Side-chain preferences of a minibinder against FabG

The target is 3-oxoacyl-[acyl-carrier-protein] reductase FabG.

Target sequence: MSTWLITGCSTGLGRALATSVIAAGHDVVVTARDVGKVADLAATAPERVLALALDVTRPEQVASAVAQAERRFGGVDVLVNNAGYGYRAAVEEGDDADVRRLFETHFFGTVAMIKAVLPGMRTRRSGAIVNISSIGAQITPVGSGYYSAAKCAIEGLSGSLHGELAPLGISVTIVEPGAFRTDFAGRSLTQAATPIDDYAETAGKRRKEHDTLHGTQAGDPAKAATAIITAVEQPQPPGFLLLGSDALAGYRQKAQARADEVDRWEELSASTDYAEE

Starting binder sequence: SEDNVDGMSLDEIRAKFKKLFKQAKELYKEVLKLNKNDPAVVADAKTEMSQLKKAYKDFKEDPNEETIKIFLGLRKYFKYLWKVLIKEGKEKNQ

Co-folded model of the target and the binder:
């Protein structure tokens, strides 16, 4: 049995994962910015579940959460970085303060959590870090450029970290979910306050799609949770895990389009070498 | 049943939550008494009580399905934690 620490457990994938990890009999730290929103999860198995208030942008709360996990359960075996929210704006529409806050939560919050658990994991020569990204990091939809950028930043970090931690017996998995059906009504999605009319047919249309697609997503959050647990429990967990047939299809289509474009421009790309015999 | 409000009027829920909160304060006081020499336990209990006070205040200011659920969940969870600490504290202090 392992000790899991999951950020962002109040709704959506984080809540589904917390629920499945509890049901699997693990020790679990469930977190939300408002601890009351996860108290019901903790009440189902109070001997094995520690519910904590955690805002990943608050260093003292990050330190406290890890210290409490260490006191209660002896350490953190699996860290799942899931806390986050969506942001919709054309690039020019993005408010600078909103964009910086987005990165504070997604990127810097993830870094803070990793740095907090790593000393213990390195000492034990054991651990798993799971960073929840999005298929949006690959597809980069119009109107989601800042959210996609934040997720790409997490993936770039994860790639380097994977190689650094492998000799220490610590795994790193990037998880890219597609669209998943949750009961949550869009309160985790923010938008630019001042739209620019010239982007109405791209970013404006993208913002409207959220309202019409809610409840029609193919992905089952409980099955996503099962897949993550299965992957983490492998002798060699994957470095990269897509979730959902839509994510698989989107990834493959984008990867092929990129490869085709590289091929079309190969001669120009190769022309920059020094001329040699 | 003490964690069940189905079929209750709002006035009945208010009276029930006042009683539940009073009972929780008594458990909290006992946790502090029995564990006064363990600063980590005392600090954690104080944080937990502060969270329960906030949930009770939020319910009193805006009673709705969410504030009811949060208070009941926290009260059930902290009651369990505090009863374990009281039992262990009594055994240790024998």
């Amino acid at each position: 049995m392992s000790t899991w620490l999951i950020t962002g457990c109040s709704t959506g994938l984080g809540r589904a994962l917390a629920t499945s990890v509890i049901a699997a009999g693990h020790d679990v730290v469930v977190t939300a910015r408002d601890v009351g929103k996860v108290a019901d999860l903790a009440a189902t198995a109070p001997e094995r579940v520690l519910a904590l208030a955690l805002d990943v942008t608050r260093p003292e709360q990050v330190a406290s959460a890890v210290a409490q996990a260490e006191r209660r359960f002896g350490g953190v075996d699996v860290l799942v970085n899931n806390a986050g929210y969506g942001y919709r704006a054309a690039v020019e529409e993005g408010d600078d303060a909103d964009v910086r806050r987005l990165f504070e939560t997604h990127f810097f919050g993830t870094v803070a959590m990793i740095k907090a658990v790593l000393p213990g994991m390195r000492t034990r020569r054991s651990g798993a870090i799971v960073n929840i990204s999005s298929i949006g990091a690959q597809i980069t939809p119009v109107g989601s450029g800042y959210y996609s950028a934040a997720k790409c930043a997490i993936e770039g970090l994860s790639g380097s970290l994977h190689g650094e931690l492998a000799p220490l017996g610590i795994s790193v998995t990037i998880v890219e979910p597609g669209a998943f059906r949750t009961d949550f009504a869009g309160r985790s999605l923010t938008q630019a306050a001042t739209p620019i009319d010239d982007y109405a047919e791209t970013a404006g249309k993208r913002r409207k799609e959220h309202d019409t697609l809610h409840g029609t997503q193919a992905g089952d959050p409980a099955k996503a949770a099962t897949a993550i647990i299965t992957a983490v429990e492998q002798p060699q967990p994957p470095g990269f895990l897509l979730l959902g047939s839509d994510a698989l299809a989107g990834y493959r289509q984008k990867a092929q389009a990129r490869a085709d474009e590289v091929d079309r421009w190969e001669e120009l790309s190769a022309s920059t070498d020094y001329a040699e015999e | 049943s003490e964690d069940n409000v189905d079929g209750m009027s709002l006035d009945e829920i208010r009276a029930k939550f006042k009683k539940l909160f009073k009972q929780a304060k008594e458990l909290y006081k006992e946790v502090l008494k029995l564990n006064k020499n363990d600063p980590a336990v005392v600090a954690d209990a104080k944080t937990e009580m502060s969270q329960l006070k906030k949930a009770y205040k939020d319910f009193k200011e805006d009673p709705n399905e969410e504030t009811i659920k949060i208070f009941l969940g926290l009260r059930k969870y902290f009651k369990y934690l505090w009863k374990v600490l009281i039992k262990e504290g009594k055994e240790k202090n024998q």

All structures and outcomes here are computed rather than measured, so every statement about binding is a prediction drawn from a modelled interface.

The first candidate changes binder glutamate 66 to isoleucine and tyrosine 80 to alanine, after which the predicted affinity for the target is lower. The binder's third helix loses a charge and an aromatic ring, but neither version can be placed reliably on the target, so contacts cannot explain the decline. The starting sequence remains the working design.

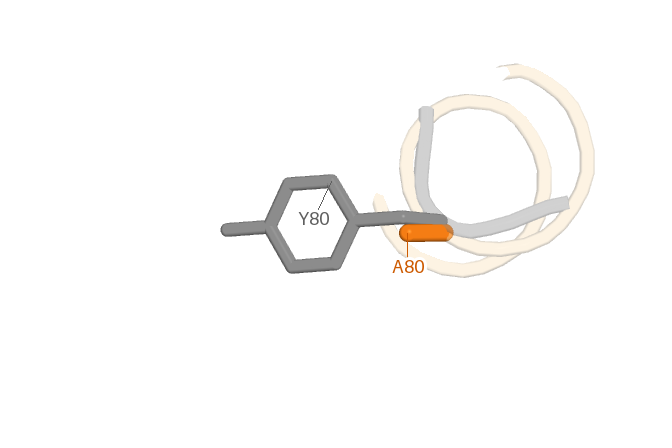
Binder tyrosine 80 to alanine, with the old binder laid onto the new pose, the old side chain gray and the new one orange; target residues, blue in close-ups, are too distant to be drawn here. Here and below, any dashes link polar atoms that lie close in one sampled model; the text goes by what most predictions agree on, which may be fewer bonds.

Against the working design, changing leucine 81 to phenylalanine is predicted to lose on binding. This enlarges a hydrophobic side chain on the third helix, but the binding mode stays uncertain and offers no structural explanation. Leu81 is retained.

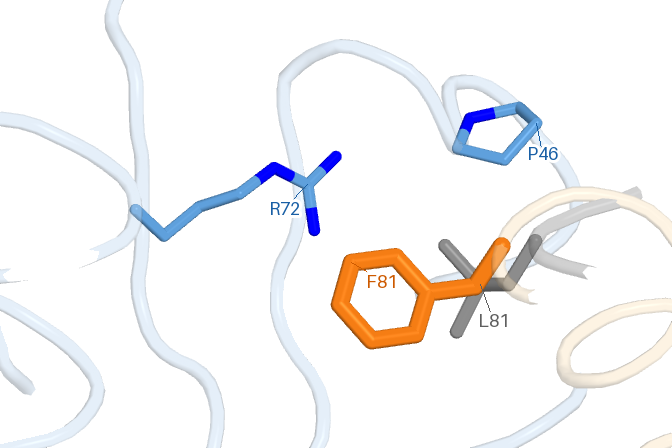
Binder leucine 81 to phenylalanine, with target Pro46 and Arg72.

The binder with aspartate 44 changed to isoleucine is expected to bind more avidly than the working design. The complex now has a well-defined arrangement, in which Ile44, on the binder's second helix, grazes target Gln68. So light a contact suggests that removing the carboxylate may matter as much as adding hydrophobic surface. This candidate becomes the working design.

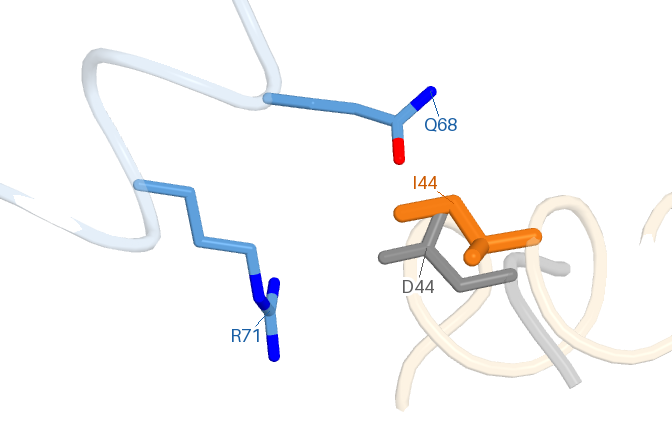
Binder aspartate 44 to isoleucine, with target Gln68 and Arg71.

After the paired edits of isoleucine 44 to asparagine and tyrosine 77 to valine, the predicted affinity is far lower. In the working design, Tyr77 of the third helix rests against target Ala42, Pro46 and Ala51 and hydrogen bonds to the backbone of target Val49 and Ala51. Valine's short side chain cannot form such bonds, and asparagine makes position 44 polar again. The binder no longer settles into a definite position, though either edit could be responsible, and neither is kept.

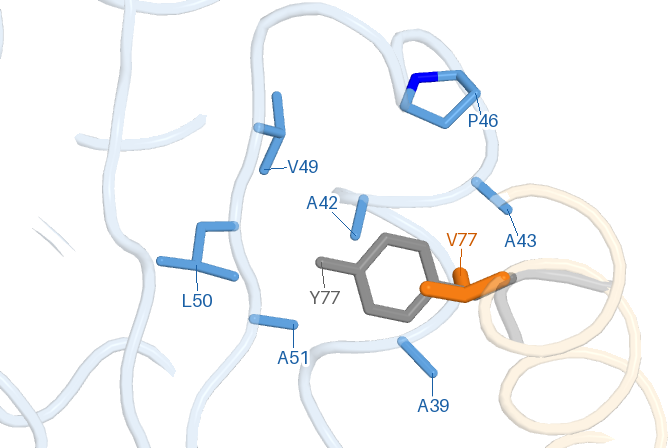
Binder tyrosine 77 to valine, laid onto the working design's pose, with target residues including Ala42, Pro46, Val49 and Ala51.

Changing tyrosine 80 to lysine is predicted to lose heavily to the working design. The ring of binder Tyr80 lies against Pro46 and Glu47 in a target loop, whereas the lysine variant has no dependable placement. A positive charge might seem suited to the nearby glutamate, but the result suggests that a broad ring against proline is worth more. Tyr80 stays.

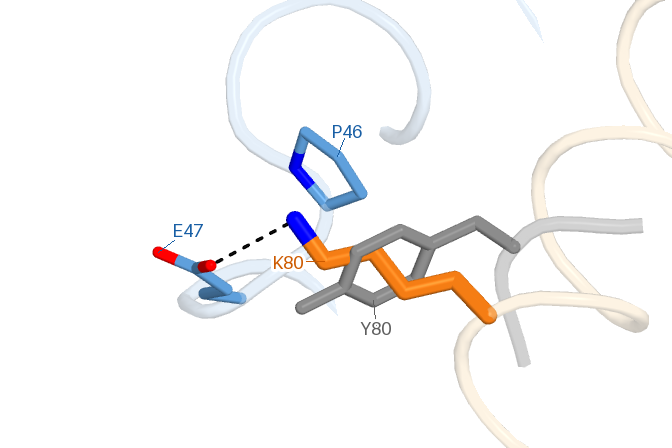
Binder tyrosine 80 to lysine, with target Pro46 and Glu47.

The binder with tyrosine 77 changed to leucine is expected to bind far less avidly than the working design. Leucine is hydrophobic but cannot replace the tyrosine's hydrogen bonds to the target strand at Val49 and Ala51, and the binding mode becomes uncertain. Nonpolar packing alone appears insufficient here, and the edit is dropped.

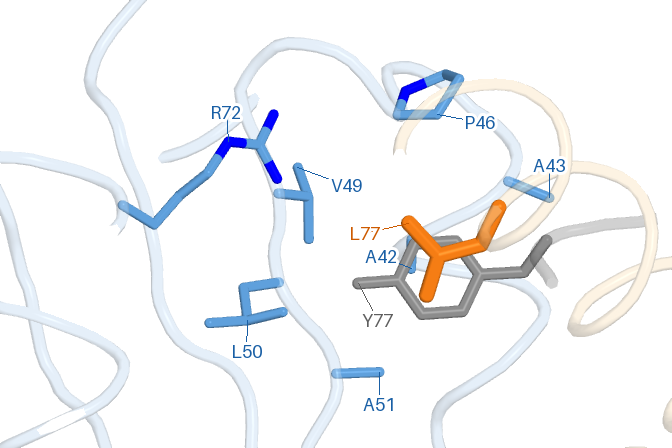
Binder tyrosine 77 to leucine, with target residues including Ala42, Pro46, Val49 and Ala51.

After isoleucine 70 is changed to valine, the computed affinity is much lower. Binder Ile70, on the third helix, sits against Gly36 in a target helix, while the valine variant cannot be positioned with confidence. Glycine has no side chain to meet its partner halfway, so even a slightly smaller residue may leave a gap. The working design keeps Ile70.

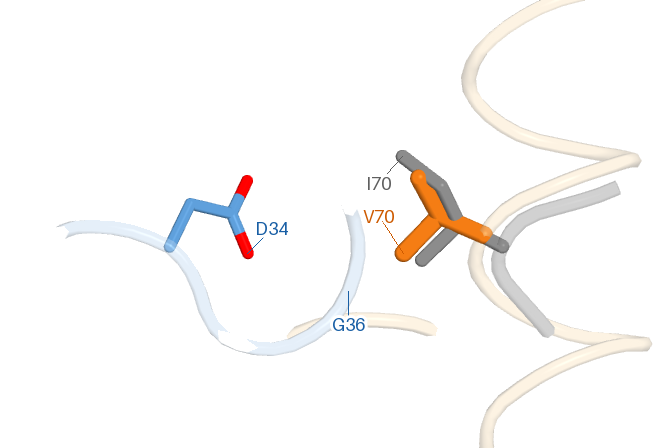
Binder isoleucine 70 to valine, with target Asp34 and Gly36.

Against the working design, changing tyrosine 77 to glutamine and valine 84 to glutamine is predicted to win on binding. Binder Gln77 gives up the contacts with target Pro46 and Val49, but still packs against Ala42 and Ala51 and hydrogen bonds to the Ala51 backbone. Position 84, further along the third helix, has no persistent target contact before or after.

Elsewhere, binder Lys76 gains a hydrogen bond to the backbone of target Ala43 and packing against Pro46, binder Tyr80 reaches target Arg72, and binder Leu74 leaves target Gly36. The slimmer glutamine may preserve the polar anchor while letting the helix reseat, although the effects of the two edits cannot be separated. Both enter the working design.

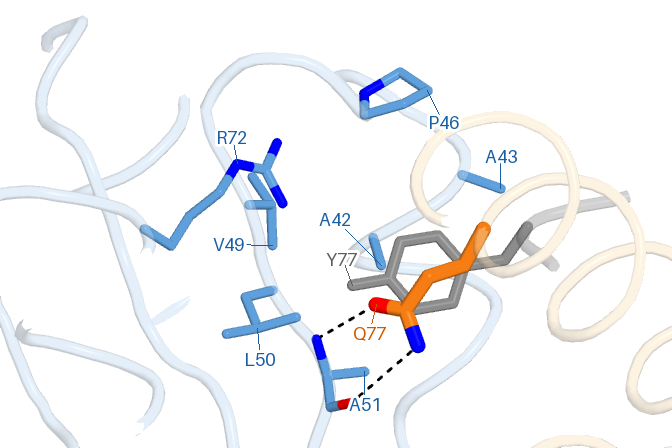
Binder tyrosine 77 to glutamine, with target residues including Ala42, Pro46, Val49 and Ala51.

The binder with glutamine 51 changed to valine and glutamate 88 to lysine is expected to bind much less avidly than the working design. On the second helix, binder position 51 contacts target Val35 with either side chain. On the third, binder Glu88 forms a salt bridge with target Arg71, whereas Lys88 finds no lasting partner. Charge reversal near an arginine is the likelier cause, though it is not tested alone. Both edits are discarded.

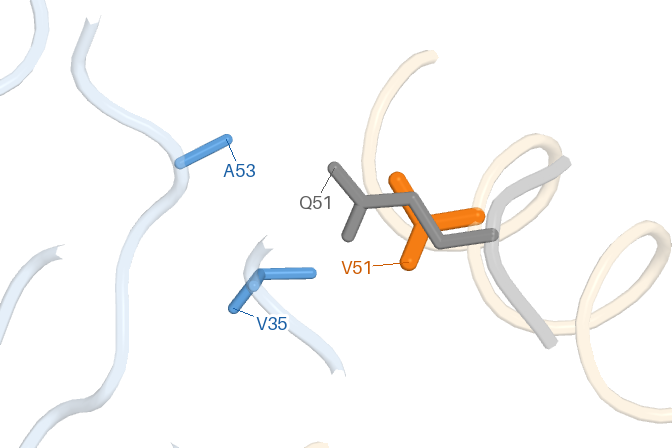
Binder glutamine 51 to valine, with target Val35 and Ala53.

After isoleucine 70 is changed to tyrosine, the predicted affinity is lower. The ring keeps the contact with target Gly36 and extends to Lys37, and binder Leu74 regains its contact with that glycine. These added contacts do not account for the decline, although isoleucine now outranks both a smaller and a larger replacement. It stays in place.

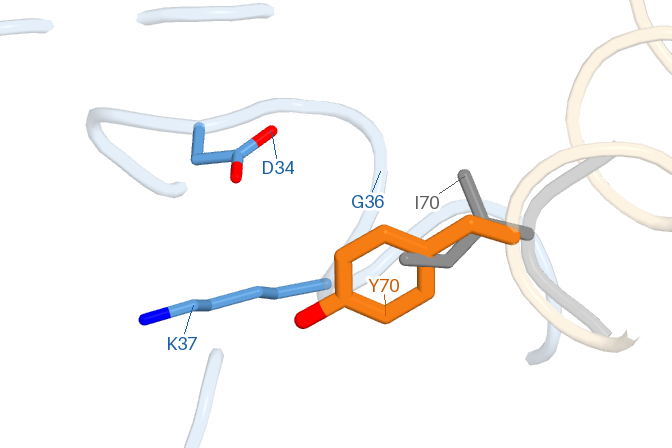
Binder isoleucine 70 to tyrosine, with target Asp34, Gly36 and Lys37.

Changing glutamine 77 to leucine is predicted to lose to the working design by a wide margin. Leucine is of similar size but lacks the amide that bonds to the backbone of target Ala51, and the binder loses its defined placement. Since tyrosine and glutamine both make this bond, while leucine and valine cannot, hydrogen bonding is probably what the position requires. Gln77 is retained.

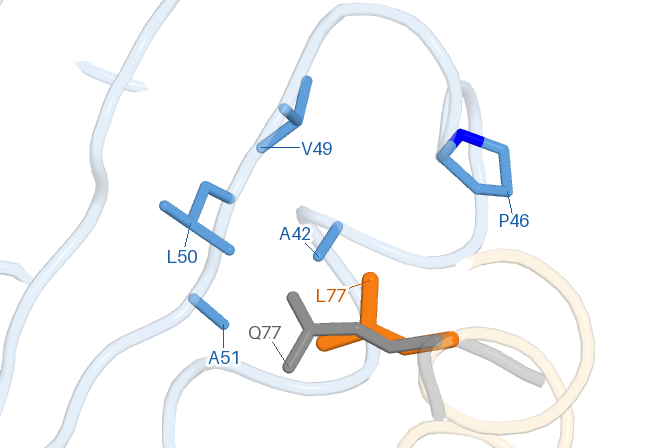
Binder glutamine 77 to leucine, with target Ala42, Pro46, Val49, Leu50 and Ala51.

The binder with leucine 85 changed to tryptophan is expected to bind about as avidly as the working design. From the third helix, either side chain only brushes target Arg71. A salt bridge appears between binder Asp38 and that arginine, without evident net benefit. Extra hydrophobic bulk seems to offer little here, and the working design is unchanged.

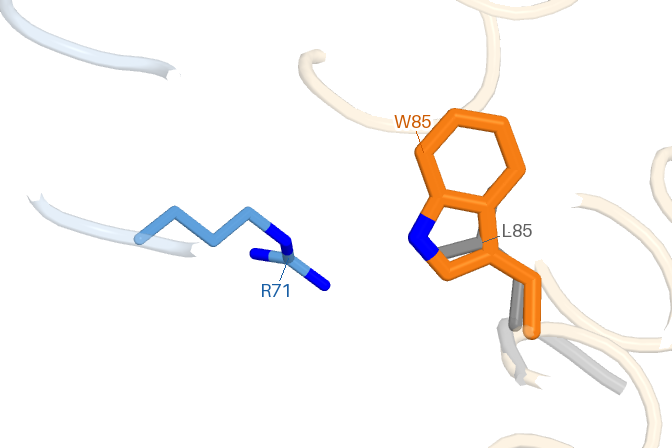
Binder leucine 85 to tryptophan, with target Arg71.

After leucine 85 is changed to aspartate, the predicted affinity is far higher. A glancing contact with target Arg71 gives way to salt bridges with both Arg71 and Arg72. A carboxylate complements these adjacent positive charges, which apparently outweighs the loss of packing between binder Tyr80 and target Arg72. Asp85 joins the working design.

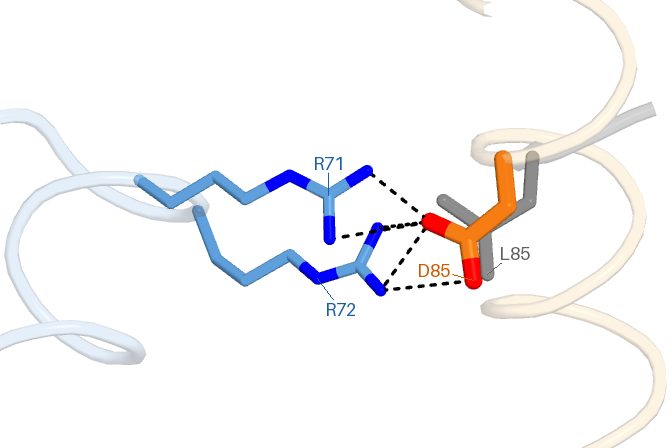
Binder leucine 85 to aspartate, with target Arg71 and Arg72.

Against the working design, changing isoleucine 44 to tyrosine and leucine 74 to serine is predicted to lose badly on binding. Before the edits, binder Ile44 rests on target Gln68 and binder Leu74 covers target Val35 and Ala39; afterwards, no reliable arrangement emerges. Serine may leave that hydrophobic patch uncovered, tyrosine may crowd its site, or both. Neither is carried forward.

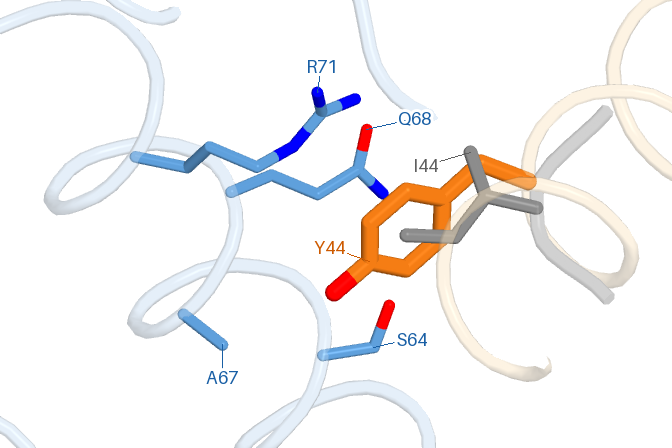
Binder isoleucine 44 to tyrosine, with target Ser64, Ala67, Gln68 and Arg71.

The binder with isoleucine 44 changed to aspartate and aspartate 85 to glutamate is expected to bind far less avidly than the working design. Binder Asp44 maintains the packing against target Gln68 and adds a salt bridge to Arg71. However, binder Glu85 holds neither target arginine, and binder Glu88 loses its own bridge to Arg71. The longer glutamate may misplace its charge, or Asp44 may draw the arginine away from the third helix. Both edits are set aside.

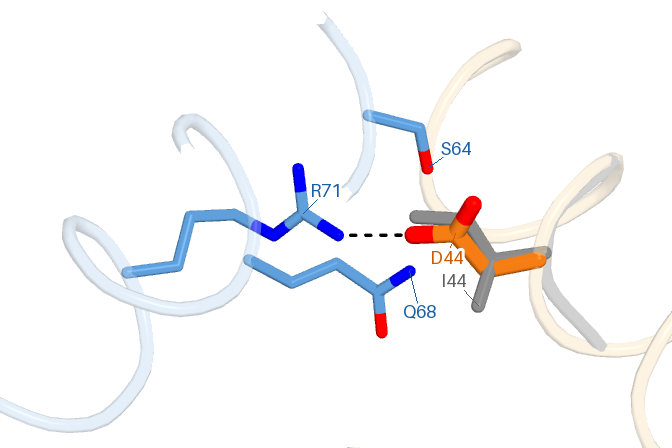
Binder isoleucine 44 to aspartate, with target Ser64, Gln68 and Arg71.

The best design overall differs from the start by Ile44, Gln77, Gln84 and Asp85. It ranks far above the starting sequence in predicted binding, and its interface is modelled with confidence.

Final binder sequence: SEDNVDGMSLDEIRAKFKKLFKQAKELYKEVLKLNKNDPAVVAIAKTEMSQLKKAYKDFKEDPNEETIKIFLGLRKQFKYLWKQDIKEGKEKNQ

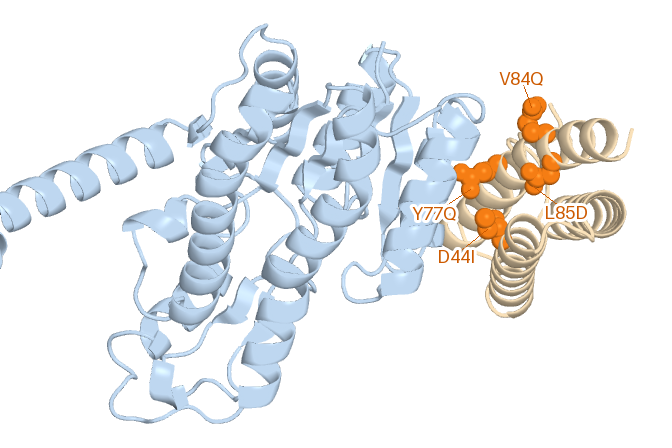
The whole final complex, with the target pale blue, the binder pale orange and the side chains that differ from the start as orange spheres.

The predictions favor an interface carried mainly by the binder's third helix. Facing target Arg71 and Arg72, they prefer negative charge, supplied by aspartate at binder position 85 and glutamate at 88. Position 77 calls for a side chain that can hydrogen bond to the backbone of target Ala51, as glutamine does. Packing comes from binder Ile70 against target Gly36, Leu74 against target Val35 and Ala39, Tyr80 against target Pro46 and Glu47, and Leu81 against target Leu50 and Arg72. On the second helix, isoleucine is favored at position 44, beside target Gln68. Binder Gln51, Lys69 and Lys76 add contacts whose individual importance is untested.

The predictions argue against leucine at binder position 77, valine or tyrosine at 70, lysine at 80, aspartate at 44 and, in the starting background, phenylalanine at 81. With less certainty, because the evidence comes from paired edits, they also discourage serine at 74, glutamate at 85 and a positive charge at 88.